Changing a minibinder against 1,4-dihydroxy-2-naphthoyl-CoA hydrolase

The target is 1,4-dihydroxy-2-naphthoyl-CoA hydrolase from Pseudomonadaceae.

Target sequence: MAEREELIDIGLTLASRGELMPDAVFVSRTILFGDCDPAGVVYTPRFSHFAVEAIGVALDRWVGGPGLRAVMSFNILPPVRAMSIELLSPLTWDDEMTIKVGVARLGEHSFTFLVEGVVGEGVLSFTANVTHVCVSPESKEVVPIPAPLRALLS

Starting binder, 77 residues: MKSLYEIALGQVEYLARNIGKNPNLGLKDFIEESFREAGEEFGSNRIKRIDVEVKDDSVRFTLADKDETVTLTAEKR

In silico complex, binder last:
């Protein structure tokens, strides 16, 4: 395997499985014919949508209601600062995927979700790490994770 | 078609010009577009990994296929 890297700087955190988990959320997703290109494999850009949508479902379940609205009620916007996706095995229509979402990391100002899509008897199809940062809607500056949000993700 | 490096360079240049704005609204779409750029051929699953990290003054972008990995980091100027 060849690696080619031009580096000036900043550590990119490799995907990791966190030890700080609320109850993980499992989202069922049947791969539809419409998710696929004409060759019958999932249209690759869909994976970014699978990850973000599953996170939304997890937030809803942890809150017991509209999760994004709850997060924003803590007077922050949670923009995505980083996202990584690894594609491990192909998907085709009628595959039954279970997407597991958990909190992999809680920092001082940021939090990371680990998303894992699994098919069949435990075949890992993709993984994603999605890092959000807390930003004040007023100042647009990065702020610490609000206490109620930290409690929700703990 | 395009090399992994050529794709990564174009994408990281885009991010570097847009650092400091609110790019998270488009990061899902940016990743989608990056996959699309790399897999222009019908049925291609060429790209196996994509990583993006946006900081205040810099962006790091990684693309990998089965054979190689390219990581580029650029600063906003």
């Amino acid at each position: 395997m060849a690696e080619r890297e031009e580096l000036i700087d900043i550590g990119l955190t490799l995907a990791s499985r966190g030890e700080l988990m609320p109850d993980a959320v499992f989202v069922s997703r049947t791969i539809l014919f419409g998710d696929c290109d004409p060759a019958g494999v999932v249209y690759t850009p869909r994976f970014s949508h699978f990850a973000v949508e599953a996170i939304g479902v997890a937030l809803d379940r942890w809150v017991g209601g509209p999760g994004l609205r709850a997060v924003m009620s803590f007077n922050i916007l949670p923009p995505v600062r980083a996202m990584s996706i690894e594609l491990l095995s192909p998907l085709t229509w009628d595959d039954e995927m279970t997407i597991k979402v958990g909190v992999a990391r809680l920092g001082e100002h940021s939090f990371t979700f680990l998303v894992e899509g699994v098919v069949g008897e435990g075949v890992l199809s993709f993984t994603a790490n999605v890092t959000h940062v807390c930003v004040s809607p007023e100042s647009k500056e990065v702020v610490p994770i609000p206490a109620p949000l930290r409690a929700l993700l703990s | 078609m395009k090399s992994l490096y050529e794709i990564a360079l174009g994408q990281v240049e885009y991010l570097a010009r847009n650092i400091g704005k609110n790019p998270n609204l488009g990061l899902k779409d940016f990743i989608e577009e990056s996959f699309r750029e790399a897999g222009e051929e019908f049925g291609s699953n060429r790209i196996k990994r994509i990583d993006v990290e946006v900081k205040d003054d810099s962006v790091r972008f990684t693309l990998a296929d089965k054979d190689e990995t390219v990581t580029l980091t650029a600063e906003k100027r």

Every structure and every shift in binding described here is computed, not measured.

1. Are the binder loop changes F42I and N45D together favourable for binding? Result: strongly favourable in the prediction, and the variant becomes the baseline, the best design so far. Phe42 and Asn45 only graze target Asp37 and Val41, respectively, and neither replacement makes a lasting contact. Elsewhere, binder Ile31 gains contact with target Ile85, and binder Val54 with target Arg81. The benefit may be indirect, and neither change can be credited alone.

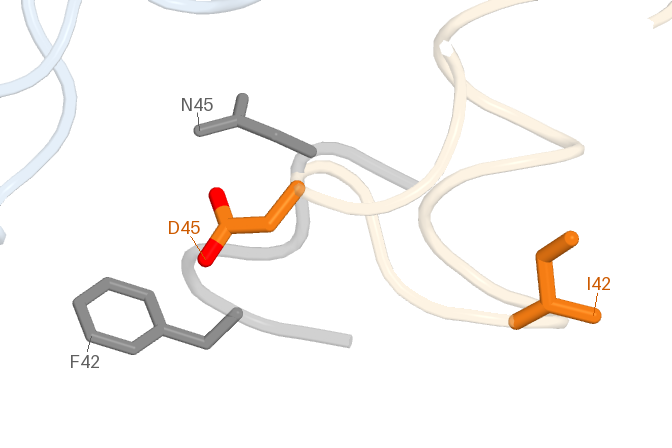
F42I and N45D, with the old binder laid onto the new pose and old side chains gray, new ones orange; target residues, blue in the close-ups, are too distant to appear here. In every panel, a dashed line is a polar contact in that particular model; the text follows the consensus of the predictions, so the two can differ.

2. Imagine the baseline with K28T in helix 2 and R49N in strand 1. How would its affinity compare? Result: far lower predicted affinity, so the baseline stays. Binder Lys28 lies against target Ser48, His49 and Val52, and binder Arg49 against target Glu86. The variant cannot be placed reliably, so its contacts are unknown and either change could be responsible.

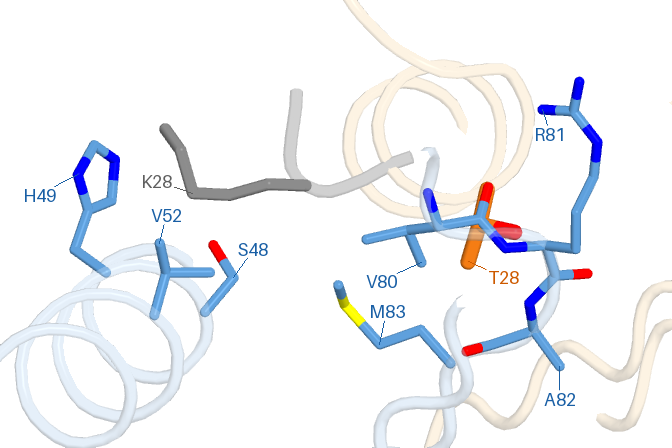
K28T laid onto the earlier pose, near target Ser48, His49 and Val52.

3. True or false: a variant with E32D in helix 2 and E53D in strand 1 binds about as well as the baseline? Result: false; it is predicted to bind worse and is dropped. Shortening binder Glu32 moves its hydrogen bond from target His49 to Ser48. Binder Asp53 keeps the contact with target Ala82 and adds Ile10, but the Ile31 and Val54 contacts gained in round 1 disappear. The charges are unchanged, which suggests that reach matters at one or both positions.

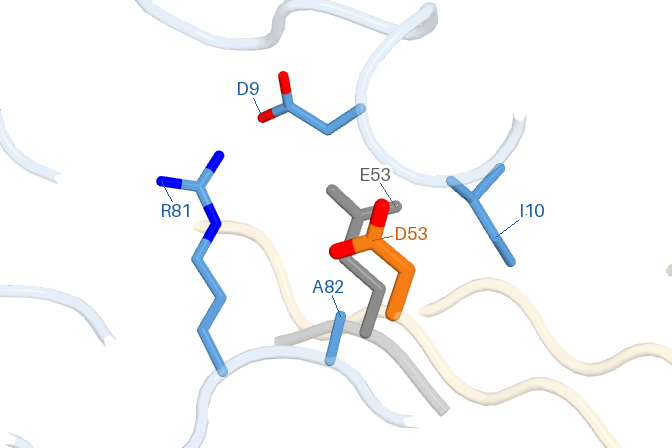
E53D with target Ile10, Arg81 and Ala82.

4. What does K28E, in helix 2, do to affinity? Result: it raises predicted affinity greatly and joins the baseline. The binder shifts, and where Lys28 touches target Ser48, His49 and Val52, Glu28 meets Val52 and Val80. A negative charge may suit a surface that includes target Arg81, but no salt bridge appears, so the contacts alone do not explain the gain.

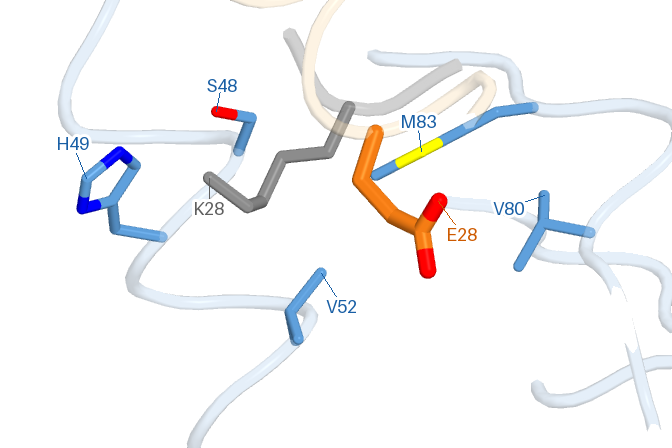
K28E with target Ser48, His49, Val52 and Val80.

5. How does E32Y fare against the baseline? Result: it fares worse in the prediction and is not kept. Binder Tyr32 still rests against target Pro45 and His49 but lacks the hydrogen bond from Glu32 to His49. Binder Val54 also loses contact with target Arg81. An aromatic ring seems a poor substitute for a well-placed carboxylate.

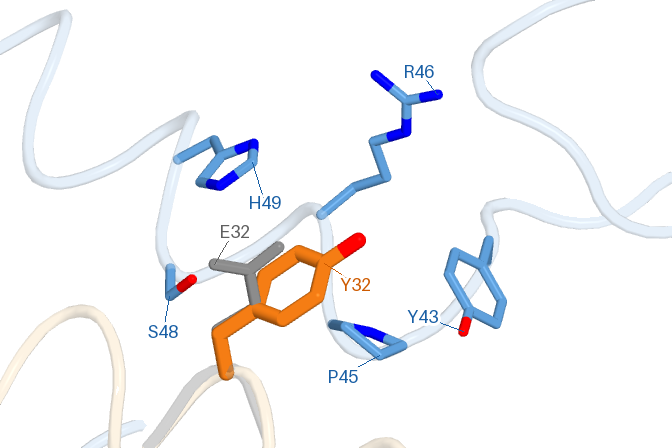
E32Y with target Pro45, Arg46 and His49.

6. Are E28T and the loop change E68R together favourable? Result: strongly unfavourable for predicted binding; neither is kept. Binder Thr28 only brushes target Val52 and Val80, which Glu28 reaches well. The pose moves, and binder Val52 stops nestling against target Met83. Threonine may be too short, but the charge reversal at position 68 could also matter, although neither residue there holds a target contact.

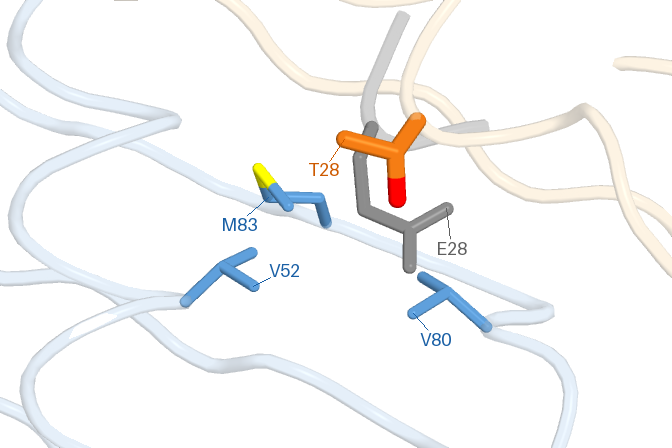
E28T with target Val52, Val80 and Met83.

7. Imagine the baseline with R49I and the loop change D67L. How would its affinity compare? Result: far lower predicted affinity, and both are discarded. Binder Arg49 lies beside target Glu86, while binder Asp67 has no stable contact. No dependable model of the complex emerges. Losing a positive charge beside Glu86 is a possible cause, but a greasy leucine could also disturb the binder's loop.

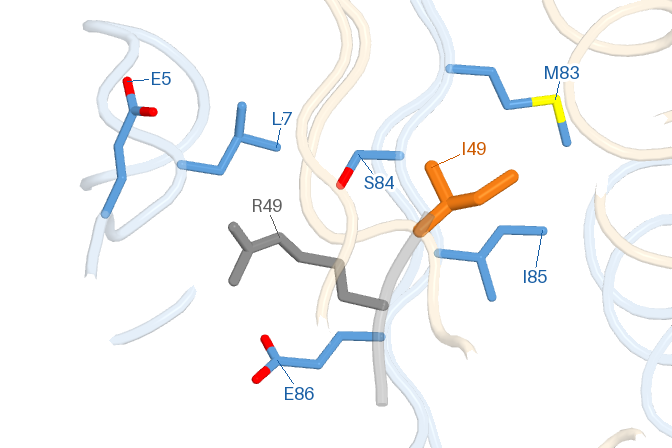
R49I laid onto the earlier pose, near target Ser84, Ile85 and Glu86.

8. True or false: T69Y, in strand 3, leaves binding about equal? Result: false; modelled binding is much worse, and the baseline stands. Binder Thr69 has no regular target partner, whereas Tyr69 touches target Leu7 and hydrogen-bonds to its backbone. These contacts do not explain the decline, and they show that added contacts need not improve a design.

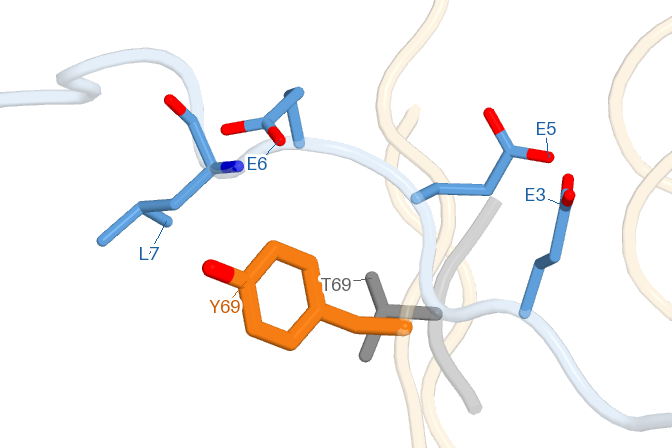
T69Y with target Glu5, Glu6 and Leu7.

9. What does D51Y, in strand 1, do to affinity? Result: it sharply lowers predicted affinity and is dropped. Binder Asp51 touches and hydrogen-bonds to target Ser84; Tyr51 only touches it. The binder moves, and its Leu27, Glu28 and Ile31 lose target Arg81, Val80 and Ile85, respectively. The bulky ring may force a less favourable seating.

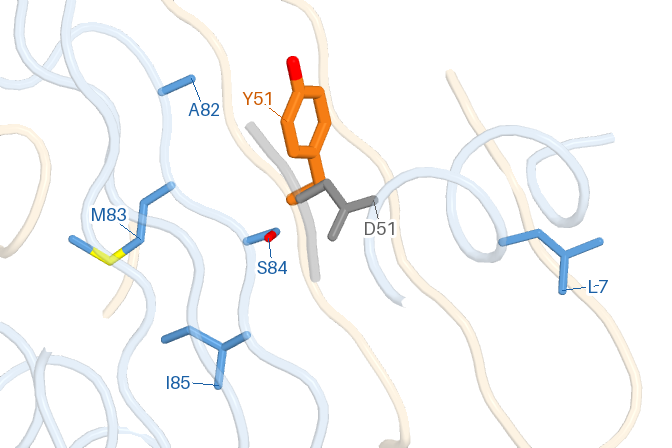
D51Y with target Met83, Ser84 and Ile85.

10. How does E32D fare on its own? Result: much worse in the prediction, so Glu32 stays. Binder Asp32 scarcely reaches target Pro45 and His49, and the hydrogen bond to His49 is gone. In the shifted pose, binder Ser44 and Ile47 gain target Thr44, but binder Ile31, Phe35 and Val52 lose hydrophobic contacts with target Ile85, Leu87 and Met83. Glutamate's length appears to matter, since charge alone is not enough.

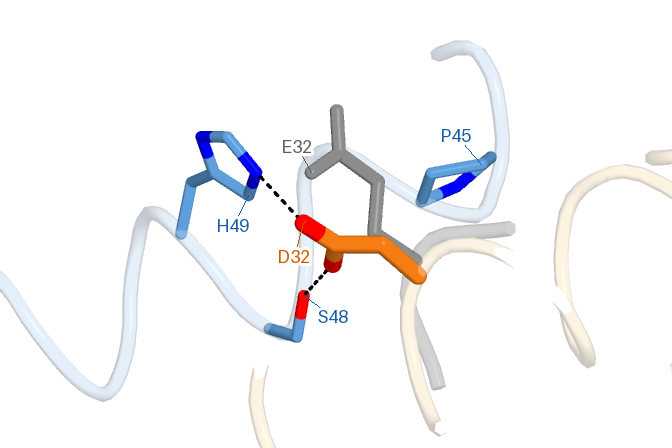
E32D with target Pro45, Ser48 and His49.

11. Is R36L, in helix 2, favourable? Result: unfavourable for predicted binding, and it is set aside. Binder Arg36 only skims target Tyr43 and Pro45, while Leu36 settles against Tyr43. However, the pose changes and binder Val52 loses its snug fit against target Met83. The local gain may not repay that disturbance.

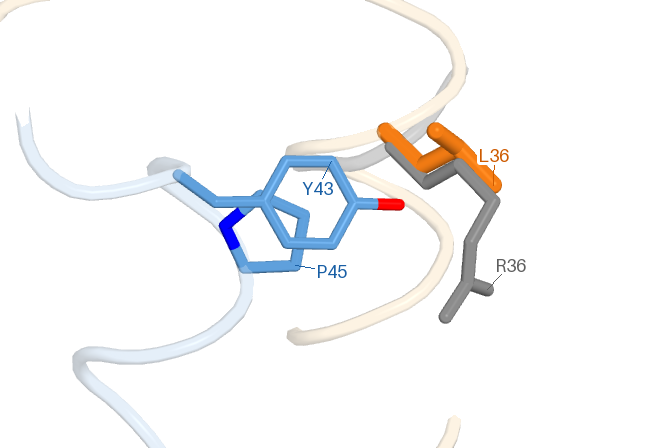
R36L with target Tyr43 and Pro45.

12. Imagine the baseline with K48Y and I50V, both in strand 1. How would its affinity compare? Result: far lower predicted affinity; the baseline is unchanged. Both positions keep their backbone hydrogen bonds, to target Leu87 and Ile85, but Tyr48 lacks the contact of Lys48 with target Glu86. The binder shifts, and its Glu28, Val52 and Val54 lose contacts with target Val80, Met83 and Arg81. Strand pairing alone seems insufficient, though the two changes cannot be separated.

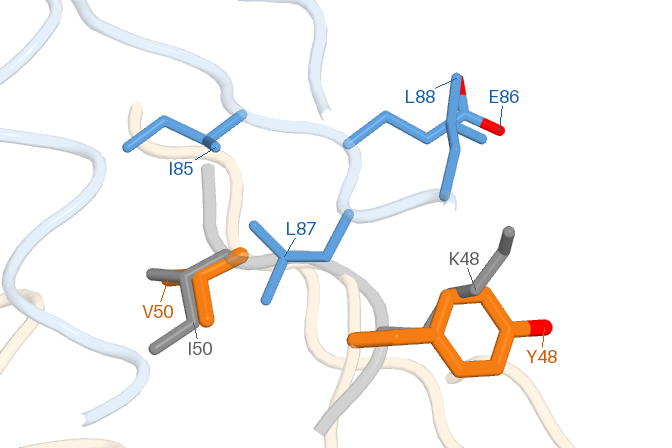
K48Y and I50V with target Ile85, Glu86 and Leu87.

13. True or false: the loop change E40L leaves binding about equal? Result: false; predicted binding is better, and Leu40 enters the baseline. Binder Glu40 has no lasting contact, whereas Leu40 makes a backbone hydrogen bond with target Tyr43. As the pose adjusts, binder Glu28 trades target Val80 for Ser48 and His49, and binder Leu27 and Ile31 lose target Arg81 and Met83. Leucine may help by reshaping the loop rather than by touching the target with its side chain.

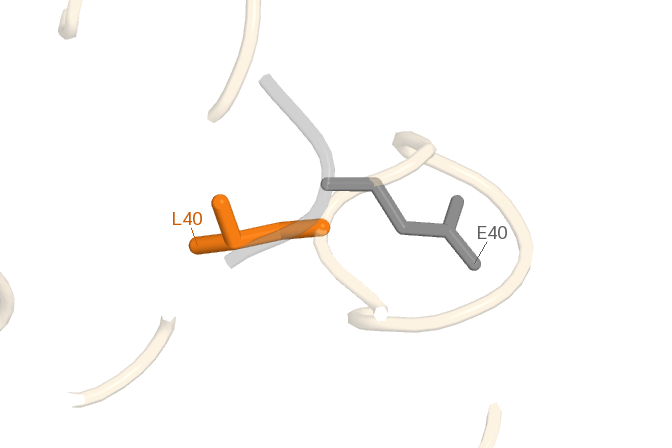
E40L, with no target residue near enough to be drawn.

14. What does D51E do to affinity? Result: predicted affinity is roughly unchanged, so Asp51 stays. Binder Glu51 gives up the hydrogen bond to target Ser84 but still touches it and reaches Ile10, while binder Arg36 gains a backbone hydrogen bond with target Tyr43. The Ser84 bond thus looks dispensable, and tyrosine's trouble in round 9 more likely reflects bulk or lost charge.

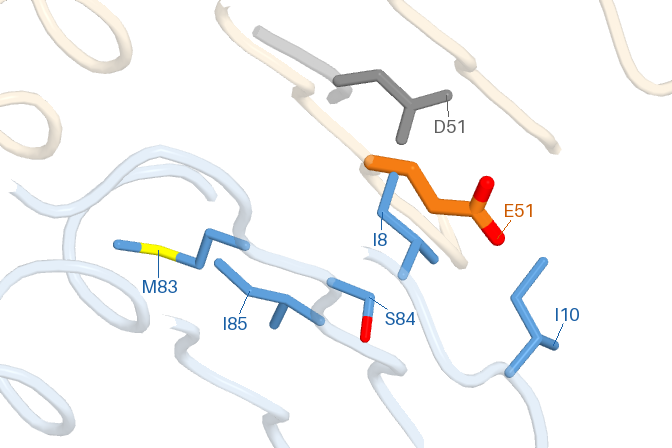
D51E with target Ile10 and Ser84.

15. How does D29N, in helix 2, fare? Result: worse in the prediction, and it is not kept. Binder Asp29 makes glancing contact with target His49, and Asn29 makes none that lasts. Binder Glu32 now leans on His49, but binder Glu32, Leu40 and Ser44 all lose their contacts with target Tyr43. The negative charge may help position the helix.

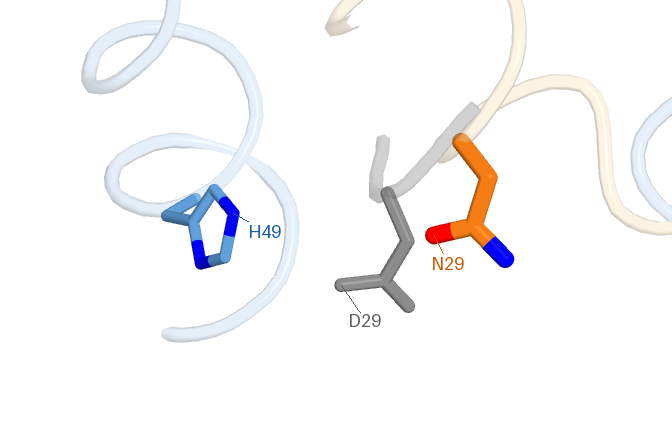
D29N with target His49.

16. Are R49Q and V52W, both in strand 1, favourable together? Result: strongly unfavourable for predicted binding; both are dropped. Binder Arg49 lightly touches target Ser84, Ile85 and Glu86, and binder Val52 pairs its backbone with target Met83. The variant's placement is too uncertain to read. Tryptophan may crowd the paired strands, although the loss of Arg49 could contribute.

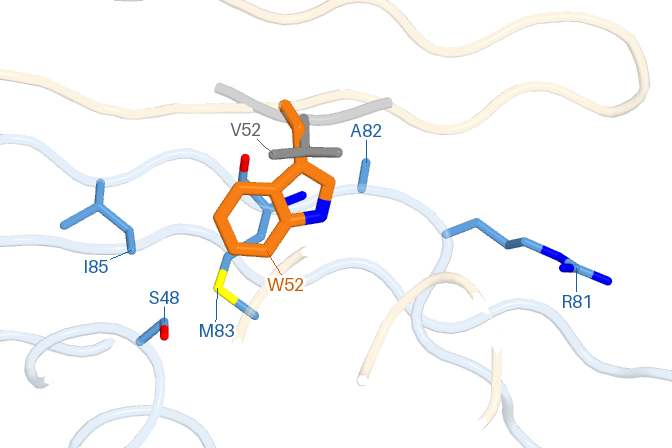
V52W laid onto the earlier pose, near target Ser48, Met83 and Ile85.

17. Imagine the baseline with only R36E. How would its affinity compare? Result: lower predicted affinity, so Arg36 stays. Binder Arg36 now rests against target Tyr43, and Glu36 hydrogen-bonds to it instead. The pose moves: binder Leu27 regains target Arg81 and binder Ile31 gains target Met83 and Ile85, but binder Glu28 loses target Ser48 and His49. As with leucine, contact with Tyr43 may not offset a changed seating.

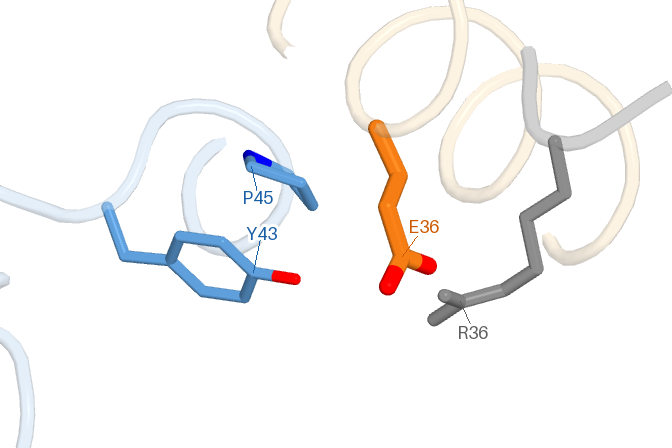
R36E, with the old binder laid onto the new pose, beside target Tyr43 and Pro45.

The best design is the round 13 baseline, carrying K28E, E40L, F42I and N45D. It is predicted to bind far better than the start, with a confidently modelled interface.

Final binder: MKSLYEIALGQVEYLARNIGKNPNLGLEDFIEESFREAGLEIGSDRIKRIDVEVKDDSVRFTLADKDETVTLTAEKR

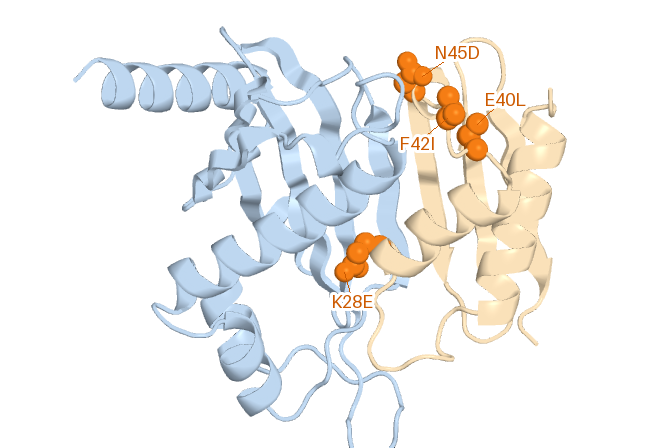
The final complex, with the target pale blue, the binder pale orange and side chains that differ from the start as orange spheres.

The predictions favour a binder that pairs strands with this target, the backbones of binder Lys48, Ile50, Val52 and Val54 bonding to target Leu87, Ile85, Met83 and Arg81. They favour an acidic residue at binder position 51 over tyrosine. Keeping Lys48 and Arg49 near target Glu86, and Ile50 and Val52 as they are, looks prudent, although these were changed only in paired edits.

On helix 2, they favour glutamate at 28, against target Ser48, His49 and Val52, and at 32, where it hydrogen-bonds to His49 and forms a salt bridge with target Arg46. Asp29 and Arg36 are best retained. Binder Leu27 and Phe35 supply hydrophobic contact with target Met83 and Pro45. In the following loop, the favoured set is Leu40, Ile42 and Asp45, which with binder Ser44 meet target Pro38, Val41, Tyr43 and Thr44.

The predictions argue against shortening Glu32, placing tyrosine at 32, 51 or 69, and accepting one new local contact at the expense of the wider fit.